Q: The target is a bacterial PaaR repeat-containing protein: MPPAARIGDKISHLATGVTPGPPTGTIGPPGGQALPPGTPGGPLLGVSSVLIGGKPAAVVGTVCVCEKPPQHAVLLLTNRIVPAVPPPLRRVLIGGHQAARRGDATTCKAVVSTGATTVLIGG

The starting nanobody is: QVQLQESGGGLVAAGGSLRLSCAASGNISSNYPVGWYRQAPGKERELVASIDGYGYTYYADSVKGRFTISRDNAKNTVYLAMASLKPEDTAVYYCAALEVDYSNYYIPVDLDYMYWGQGTQVTVSS

The two are predicted to dock like this:
Amino acid sequence: MPPAARIGDKISHLATGVTPGPPTGTIGPPGGQALPPGTPGGPLLGVSSVLIGGKPAAVVGTVCVCEKPPQHAVLLLTNRIVPAVPPPLRRVLIGGHQAARRGDATTCKAVVSTGATTVLIGG
Amino acid sequence: QVQLQESGGGLVAAGGSLRLSCAASGNISSNYPVGWYRQAPGKERELVASIDGYGYTYYADSVKGRFTISRDNAKNTVYLAMASLKPEDTAVYYCAALEVDYSNYYIPVDLDYMYWGQGTQVTVSS
């Protein structure tokens, strides 16, 4: 069972096919500005009522920042942790959303590459 | 089919200002992320600024505080206001848009399928 993902965990693009390369970004919002009006609340900023290793849990729909390649930064709040394919038979819910874990993909086709080794997510 | 047309480039003295426009035709909605990229001779194309369908913005460190991206949904146009221009800002500037379904933003996208404008030259004289 892979480690749970949190705000602050890393994402990586695959190198050499299936192995994650160096980190290309971070789970969580881009820093430095207030979110615009009408921004969806939902899973976007993770679920701060659940801390895993002192950090808010990440879920499917939580935003990621990807900086490598730099072109991926165009996605902004559109870059999210996406549901697994094929759909999991069972995935624990956090705040009503599927818990994110190492190995989950993002909109920019990165994968979550770090997580909390003390908390493992099945499903 | 989406088509993007840049305008507003030109020659300007260092310290001057320009405003670039990216007008979209076709079925590009206010939901699509739009980025301004630039490419100087002999350099790779780089993202300079972007704005998503929520109005959230990004700026490269090299332009923060000097450039402002904005969107006018009524005119289907994205602007790049450039102030305090420097010779190193000299480049061809491109706007690009990425089709994203915000009702289903959980689907991975292929950034190789961005729509690109033709480019507008910005030249900053020293």
């Amino acid at each position: 069972m892979p480690p749970a993902a949190r705000i602050g965990d890393k994402i990586s693009h695959l190198a050499t096919g299936v192995t994650p390369g160096p980190p290309t970004g971070t789970i969580g919002p881009p820093g430095g500005q207030a979110l615009p009006p009408g921004t969806p609340g939902g899973p976007l900023l993770g679920v701060s009522s659940v801390l895993i290793g002192g950090k808010p849990a990440a879920v499917v729909g939580t935003v990621c920042v990807c900086e490598k390649p730099p072109q991926h930064a165009v996605l902004l709040l559109t870059n999210r942790i996406v549901p697994a394919v094929p759909p999991p038979l069972r995935r624990v819910l956090i705040g009503g959303h599927q818990a994110a874990r190492r190995g989950d993909a993002t909109t920019c086709k990165a994968v979550v590459s770090t997580g909390a080794t003390t908390v493992l997510i099945g499903g | 089919q989406v088509q993007l047309q840049e305008s507003g480039g030109g020659l300007v003295a260092a310290g001057g200002s320009l405003r670039l426009s990216c007008a979209a035709s076709g079925n590009i909605s206010s939901n699509y992320p739009v980025g301004w990229y630039r490419q100087a001779p002999g350099k790779e194309r780089e993202l300079v600024a972007s704005i998503d369908g929520y109005g959230y913005t990004y700026y490269a460190d090299s332009v923060k505080g000097r450039f402002t991206i904005s969107r006018d949904n009524a005119k289907n146009t994205v602007y790049l206001a450039m102030a305090s221009l420097k010779p190193e800002d000299t480049a061809v500037y491109y706007c690009a848009a990425l089709e994203v379904d915000y009702s289903n933003y959980y689907i991975p996208v292929d950034l190789d399928y961005m729509y690109w404008g033709q480019g507008t030259q910005v030249t900053v004289s020293s």

A: The structures here are computed rather than measured, so read every effect on binding as a prediction.

Q: With each chain numbered sequentially, the first step changes the binder's Asp52 to Asn, Pro108 to Glu and Val109 to Ile. What happens?

A: The calculation strongly disfavors it. In the starting binder, Asp52 rests against target Leu76 and hydrogen-bonds to the backbone of Leu77. Binder Pro108 touches the target's Val82, Thr107 and Lys109, while binder Val109 pairs backbone to backbone with Thr107. The variant cannot be placed reliably on the target, so its contacts are unknown, and no single mutation can be blamed.

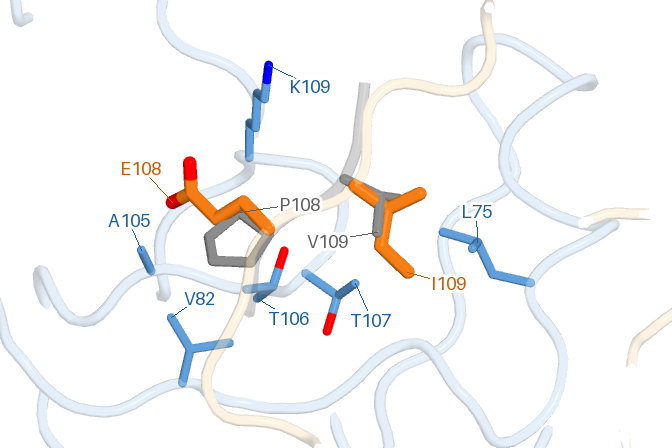
Pro108 to Glu and Val109 to Ile near target Val82, Thr107 and Lys109, with old side chains gray, new ones orange and target residues blue. In every panel, a dashed line is a polar contact in that particular model; the text counts only contacts that most of the models share.

Q: What about Tyr56 to Met, Thr57 to Tyr, Tyr106 to Lys and Met114 to Ala in the starting binder?

A: This design is more likely to bind, by the model, and becomes the baseline. In CDR2, Met56 fits against the same largely nonpolar patch as the tyrosine did: target Pro30, Gln33, Leu35, Pro36, Leu76 and Leu77. It gives up a hydrogen bond to the Pro30 backbone. Tyr57 keeps a backbone hydrogen bond to target Gln33 and trades threonine's other bond for packing. Lys106 loses the tyrosine's contacts with target Val60, Gly61 and Pro83, and Ala114 no longer reaches target Val74. This step alone cannot apportion the credit.

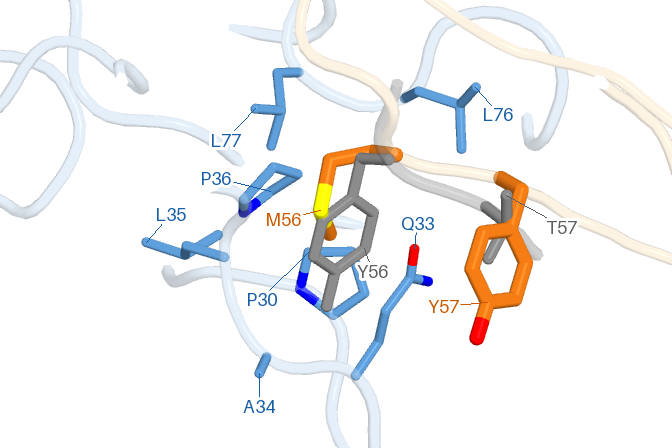
Tyr56 to Met and Thr57 to Tyr beside target Pro30, Gln33, Leu35 and Pro36.

Q: With those four carried forward, how does Leu98 to His fare?

A: It is favored by the calculation and joins the baseline. This CDR3 position lies against target Val74 both before and after, and binder Val100 gains contact with target Thr107. The flat, more polar ring may seat the loop differently, but the contacts explain little of the gain.

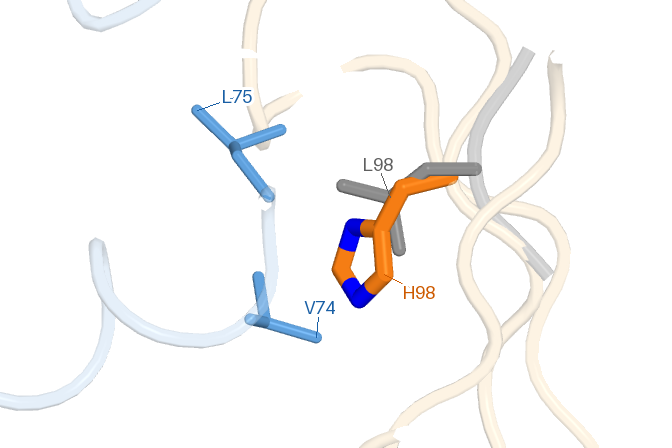
Leu98 to His beside target Val74 and Leu75.

Q: And changing Met56 back to Tyr?

A: The model makes that less likely to bind, so Met56 stays. Tyrosine covers the same patch and recovers its hydrogen bond to target Pro30. Over in CDR3, however, Asp110 loses a salt bridge with target Lys109, and binder Leu111 leaves target His72 and Leu75. Flexible methionine may fit the patch with less disturbance elsewhere than a rigid ring.

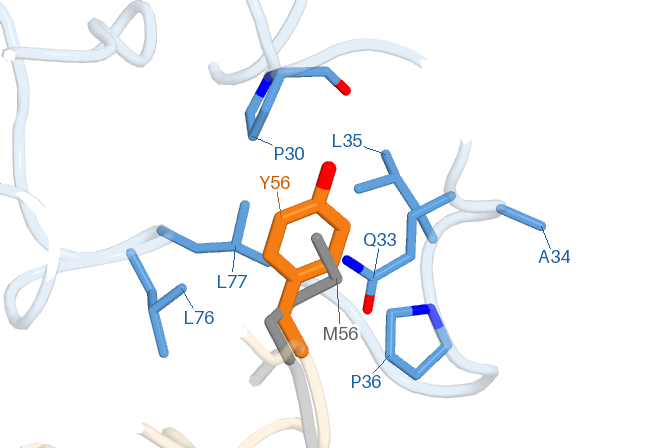
Met56 to Tyr among target Pro30, Gln33, Leu35, Leu76 and Leu77.

Q: The next step changes Asn104 to Gly, Ile107 to Gly and Val109 to Phe, all in CDR3. What comes of it?

A: Binding is about as likely as before, by the model, and the baseline is unchanged. Val109 only grazed target Thr107, whereas the larger Phe109 lies against target His72, Leu75 and Cys108. The glycines, like the residues they replace, make little contact. Meanwhile, binder Tyr102 loses its hydrogen bond to the target's Thr78 backbone, and the Asp110 salt bridge breaks, so gains and losses may cancel.

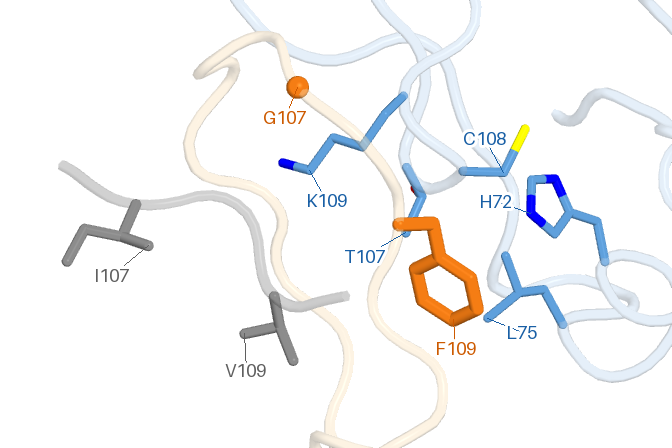
Val109 to Phe and Ile107 to Gly near target His72, Leu75 and Cys108, with the old binder overlaid on the new pose.

Q: What does Asp52 to Asn do by itself?

A: It is disfavored by the calculation. Asn52 still touches target Leu76 but loses the hydrogen bond to the Leu77 backbone, and binder Tyr54 shifts from Leu77 toward target Pro36, Gly38 and Thr39. The two side chains are similar in size, which suggests that aspartate's charged carboxylate is the better partner for that backbone.

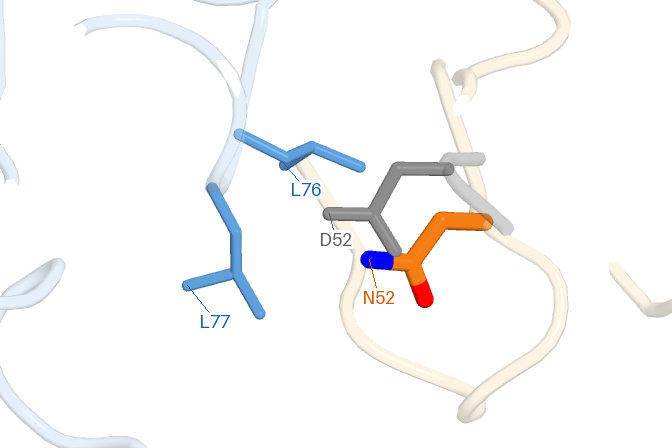
Asp52 to Asn beside target Leu76 and Leu77.

Q: Suppose the binder takes Met56 to Tyr, Tyr57 to Thr, His98 to Leu and Lys106 to Tyr together?

A: By the model, it is far less likely to bind than the baseline. These reversions leave Ala114 as the only change from the start. Old contacts return: Tyr56 hydrogen-bonds to target Pro30, Leu98 meets target Leu75 instead of Val74, and Tyr106 reaches target Val60, Gly61 and Pro83. But position 57 loses its packing and backbone bond with target Gln33, keeping only a side-chain bond, and framework Leu47 leaves target Gln71 and Val74. The recovered contacts apparently do not compensate.

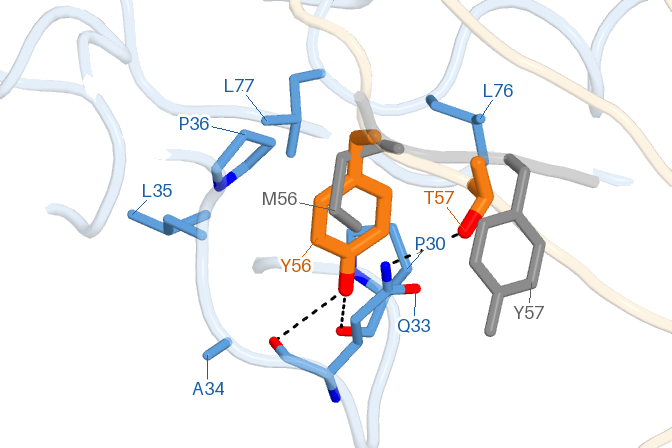
Met56 to Tyr and Tyr57 to Thr near target Pro30, Gln33 and Leu35.

Q: How about Asp52 to Met, Gly55 to Tyr and Tyr105 to Ile?

A: That combination is heavily disfavored by the calculation. Met52 lies along target Leu76, Leu77 and Thr78 without aspartate's hydrogen bond. Tyr55 leans on target Pro36, which glycine only brushed, and Ile105 exchanges target Pro83 for Thr78, Arg80 and Thr107. The missing bond is a plausible cost, given the Asn52 result, though the other mutations may contribute.

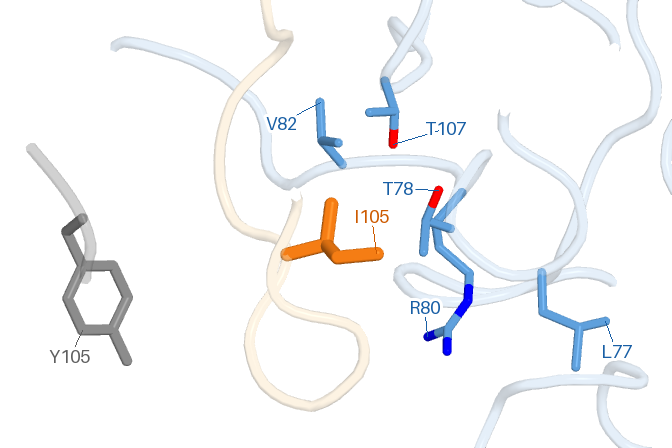
Tyr105 to Ile near target Thr78, Arg80 and Thr107, with the old binder overlaid on the new pose.

Q: And Asp52 to Lys alone?

A: Binding becomes much less likely, by the model, and no dependable bound arrangement emerges. Lysine is longer, oppositely charged and unable to accept a hydrogen bond with its charged tip, so it probably cannot take aspartate's place against target Leu76 and Leu77.

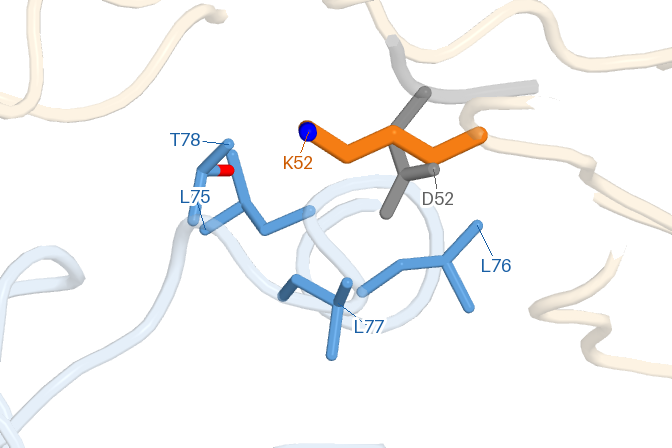
Asp52 to Lys with target Leu75, Leu76, Leu77 and Thr78.

Q: What follows from Met56 to Leu?

A: The calculation disfavors it by a wide margin. Leu56 keeps target Gln33, Leu35, Pro36 and Leu77 but misses Pro30 and Leu76. The binder's Tyr102 hydrogen bond and Asp110 salt bridge also disappear. Being hydrophobic seems insufficient here: methionine's longer, unbranched chain may span the patch in a way leucine cannot.

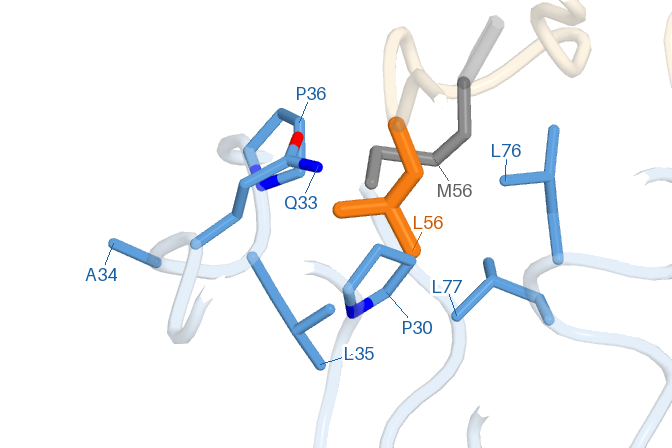
Met56 to Leu among target Pro30, Leu35, Pro36 and Leu76.

Q: This step combines Pro33 to Ile, Met56 to Tyr and Asn104 to Arg in the binder. How does it compare?

A: It is far less likely to bind, by the model. In CDR1, Pro33 touched target Leu75 and Thr78, while Ile33 meets target Val74, Leu75 and Leu76. Tyr56 covers the usual patch, and Arg104 finds no lasting partner. Binder Asp52 and Tyr54 both lose their hold on target Leu77, so the mutations may unsettle CDR2 even with the aspartate intact.

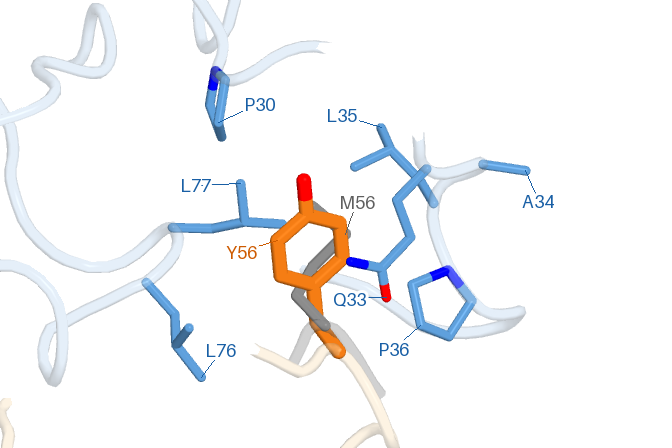
Met56 to Tyr beside target Pro30, Pro36, Leu76 and Leu77.

Q: What about the binder's Pro33 to Lys, Tyr58 to Thr and Tyr102 to Ala?

A: These are strongly disfavored by the calculation, which yields no trustworthy placement. In the baseline, Pro33 contacts target Leu75 and Thr78, Tyr58 contacts target Ala73, and Tyr102 lies on target Thr78 and Arg80, hydrogen-bonding to the former's backbone. Removing two rings and adding a charge could undo several supports at once.

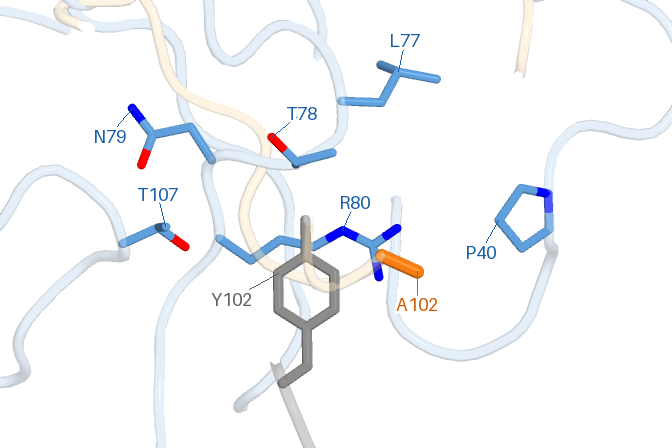
Tyr102 to Ala near target Thr78 and Arg80, with the variant overlaid on the earlier design's pose.

Q: And Pro33 to Ile with Met56 to Tyr, Tyr57 to Thr and Val109 to Phe?

A: The model rates this binder much less likely to bind. Ile33 again meets target Val74, Leu75 and Leu76, Tyr56 adds target Pro29, and Thr57 hydrogen-bonds to target Gln33. Phe109 has no stable contact this time. As in the other design with Ile33 and Tyr56, the bond from Asp52 to target Leu77 is lost, which may account for part of the drop.

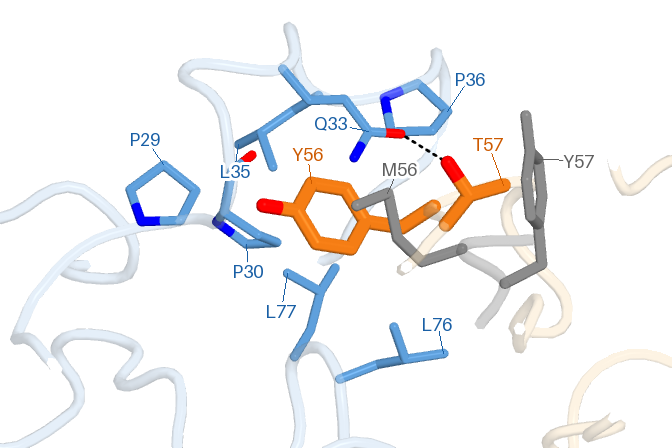
Met56 to Tyr and Tyr57 to Thr near target Pro29, Pro30 and Gln33.

Q: What happens with Glu99 to Lys, Ile107 to Gly and Val109 to Phe?

A: The calculation favors this set, and all three enter the baseline. Phe109 trades valine's faint touch on target Thr107 for packing against Gln71, His72, Val74 and Leu75 in a target helix. Binder Pro108 also reaches Leu75, and Gly107 just brushes target Lys109, although the Asp110 salt bridge is lost.

The earlier step with Gly107 and Phe109 carried Gly104 instead of Lys99 and came out level, so the difference lies in gaining Lys99, keeping Asn104, or both. Neither glutamate nor lysine at 99 holds a target contact, so any effect there is presumably indirect.

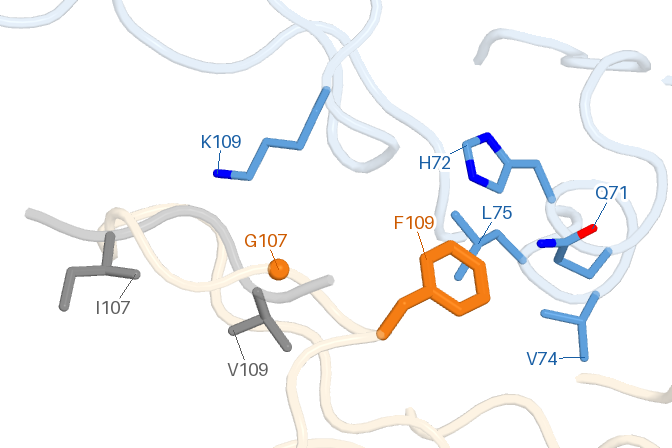
Val109 to Phe and Ile107 to Gly near target Gln71, His72, Val74 and Leu75, with the old binder overlaid on the new pose.

Q: From that baseline, how does Met56 to Gln do?

A: It is sharply disfavored by the calculation. Gln56 gains a hydrogen bond to the backbone of target Ala34 but loses target Pro30 and Pro36, and binder Pro108 leaves target Leu75. A polar amide probably suits those proline rings less well than methionine's nonpolar end.

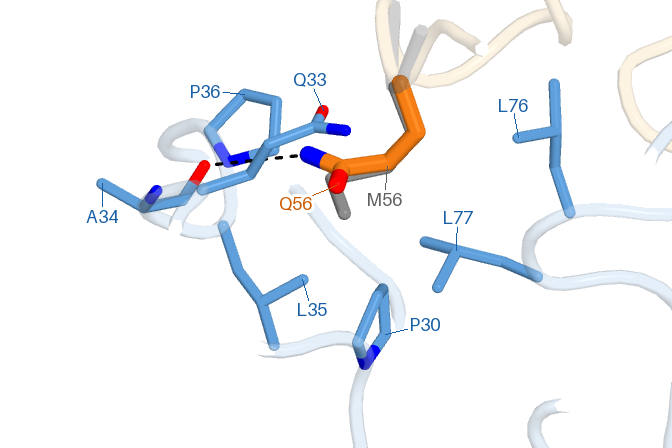
Met56 to Gln among target Pro30, Ala34, Leu35 and Pro36.

Q: What of Ser50 to Leu, Gly55 to Arg and Tyr102 to Met?

A: By the model, binding is far less likely, and the complex is too uncertain to read new contacts from. Ser50 sat against target Val74 and Gly55 skimmed target Gln33 and Pro36, so larger residues may crowd CDR2. Met102 also removes the ring that lay on target Thr78 and Arg80.

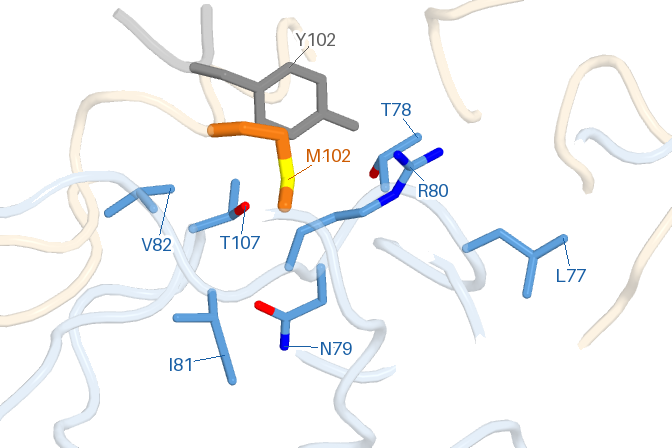
Tyr102 to Met near target Thr78 and Arg80, with the variant overlaid on the earlier design's pose.

Q: And Asp52 to Ile, Gly55 to Arg and Tyr102 to His?

A: This step is also strongly disfavored by the calculation, with no reliable pose. The Ile52 side chain cannot hydrogen-bond to target Leu77, Arg55 adds bulk and charge, and His102 may not reproduce tyrosine's hold on target Thr78. Their separate effects remain unknown.

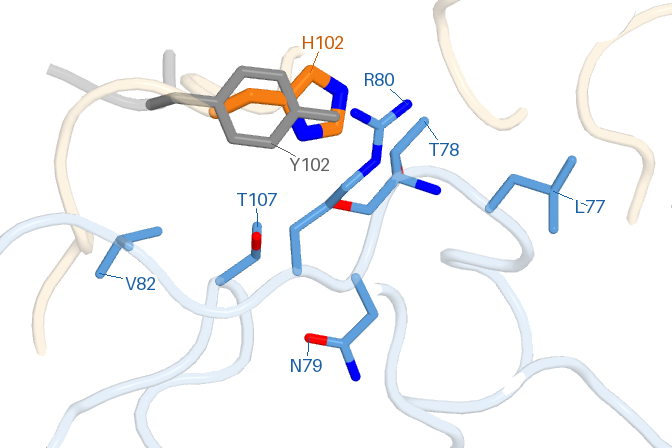
Tyr102 to His near target Leu77, Thr78 and Arg80, with the variant overlaid on the earlier design's pose.

Q: Which design comes out best overall?

A: It carries Tyr56 to Met, Thr57 to Tyr, Leu98 to His, Glu99 to Lys, Tyr106 to Lys, Ile107 to Gly, Val109 to Phe and Met114 to Ala. By the model, it is far more likely to bind than the start, and its interface is predicted with confidence.

Its sequence is: QVQLQESGGGLVAAGGSLRLSCAASGNISSNYPVGWYRQAPGKERELVASIDGYGMYYYADSVKGRFTISRDNAKNTVYLAMASLKPEDTAVYYCAAHKVDYSNYKGPFDLDYAYWGQGTQVTVSS

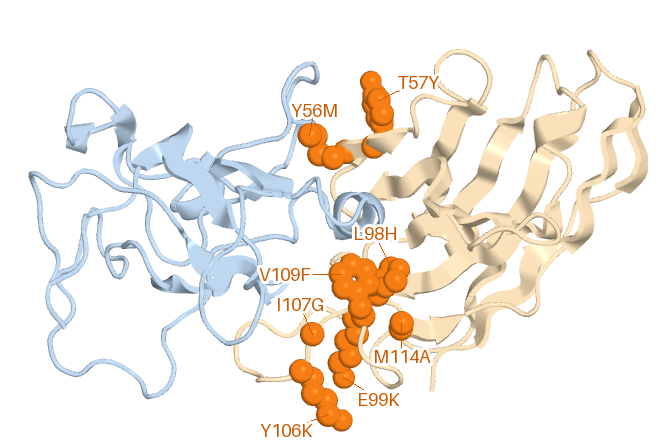
The whole final complex, with the target pale blue, the binder pale orange and side chains that differ from the start as orange spheres.

Q: So what does this target want from a binder?

A: The clearest predicted preferences are in CDR2: aspartate at 52 to hydrogen-bond with the target's Leu77 backbone, and flexible, nonpolar methionine at 56 to span target Pro30, Leu35, Pro36, Leu76 and Leu77. Histidine is also favored over leucine at 98, beside target Val74.

Grouped mutations give weaker support for the binder's Pro33 and for aromatic rings: Tyr57 on target Gln33, Tyr102 on target Thr78 and Arg80, and Phe109 on the target helix, where its fit depends on the accompanying mutations.

The predictions favor avoiding asparagine or lysine at 52 and tyrosine, leucine or glutamine at 56, and they suggest caution with bulk at 55. An added hydrogen bond or contact is not enough to make a design favored when the existing fit suffers.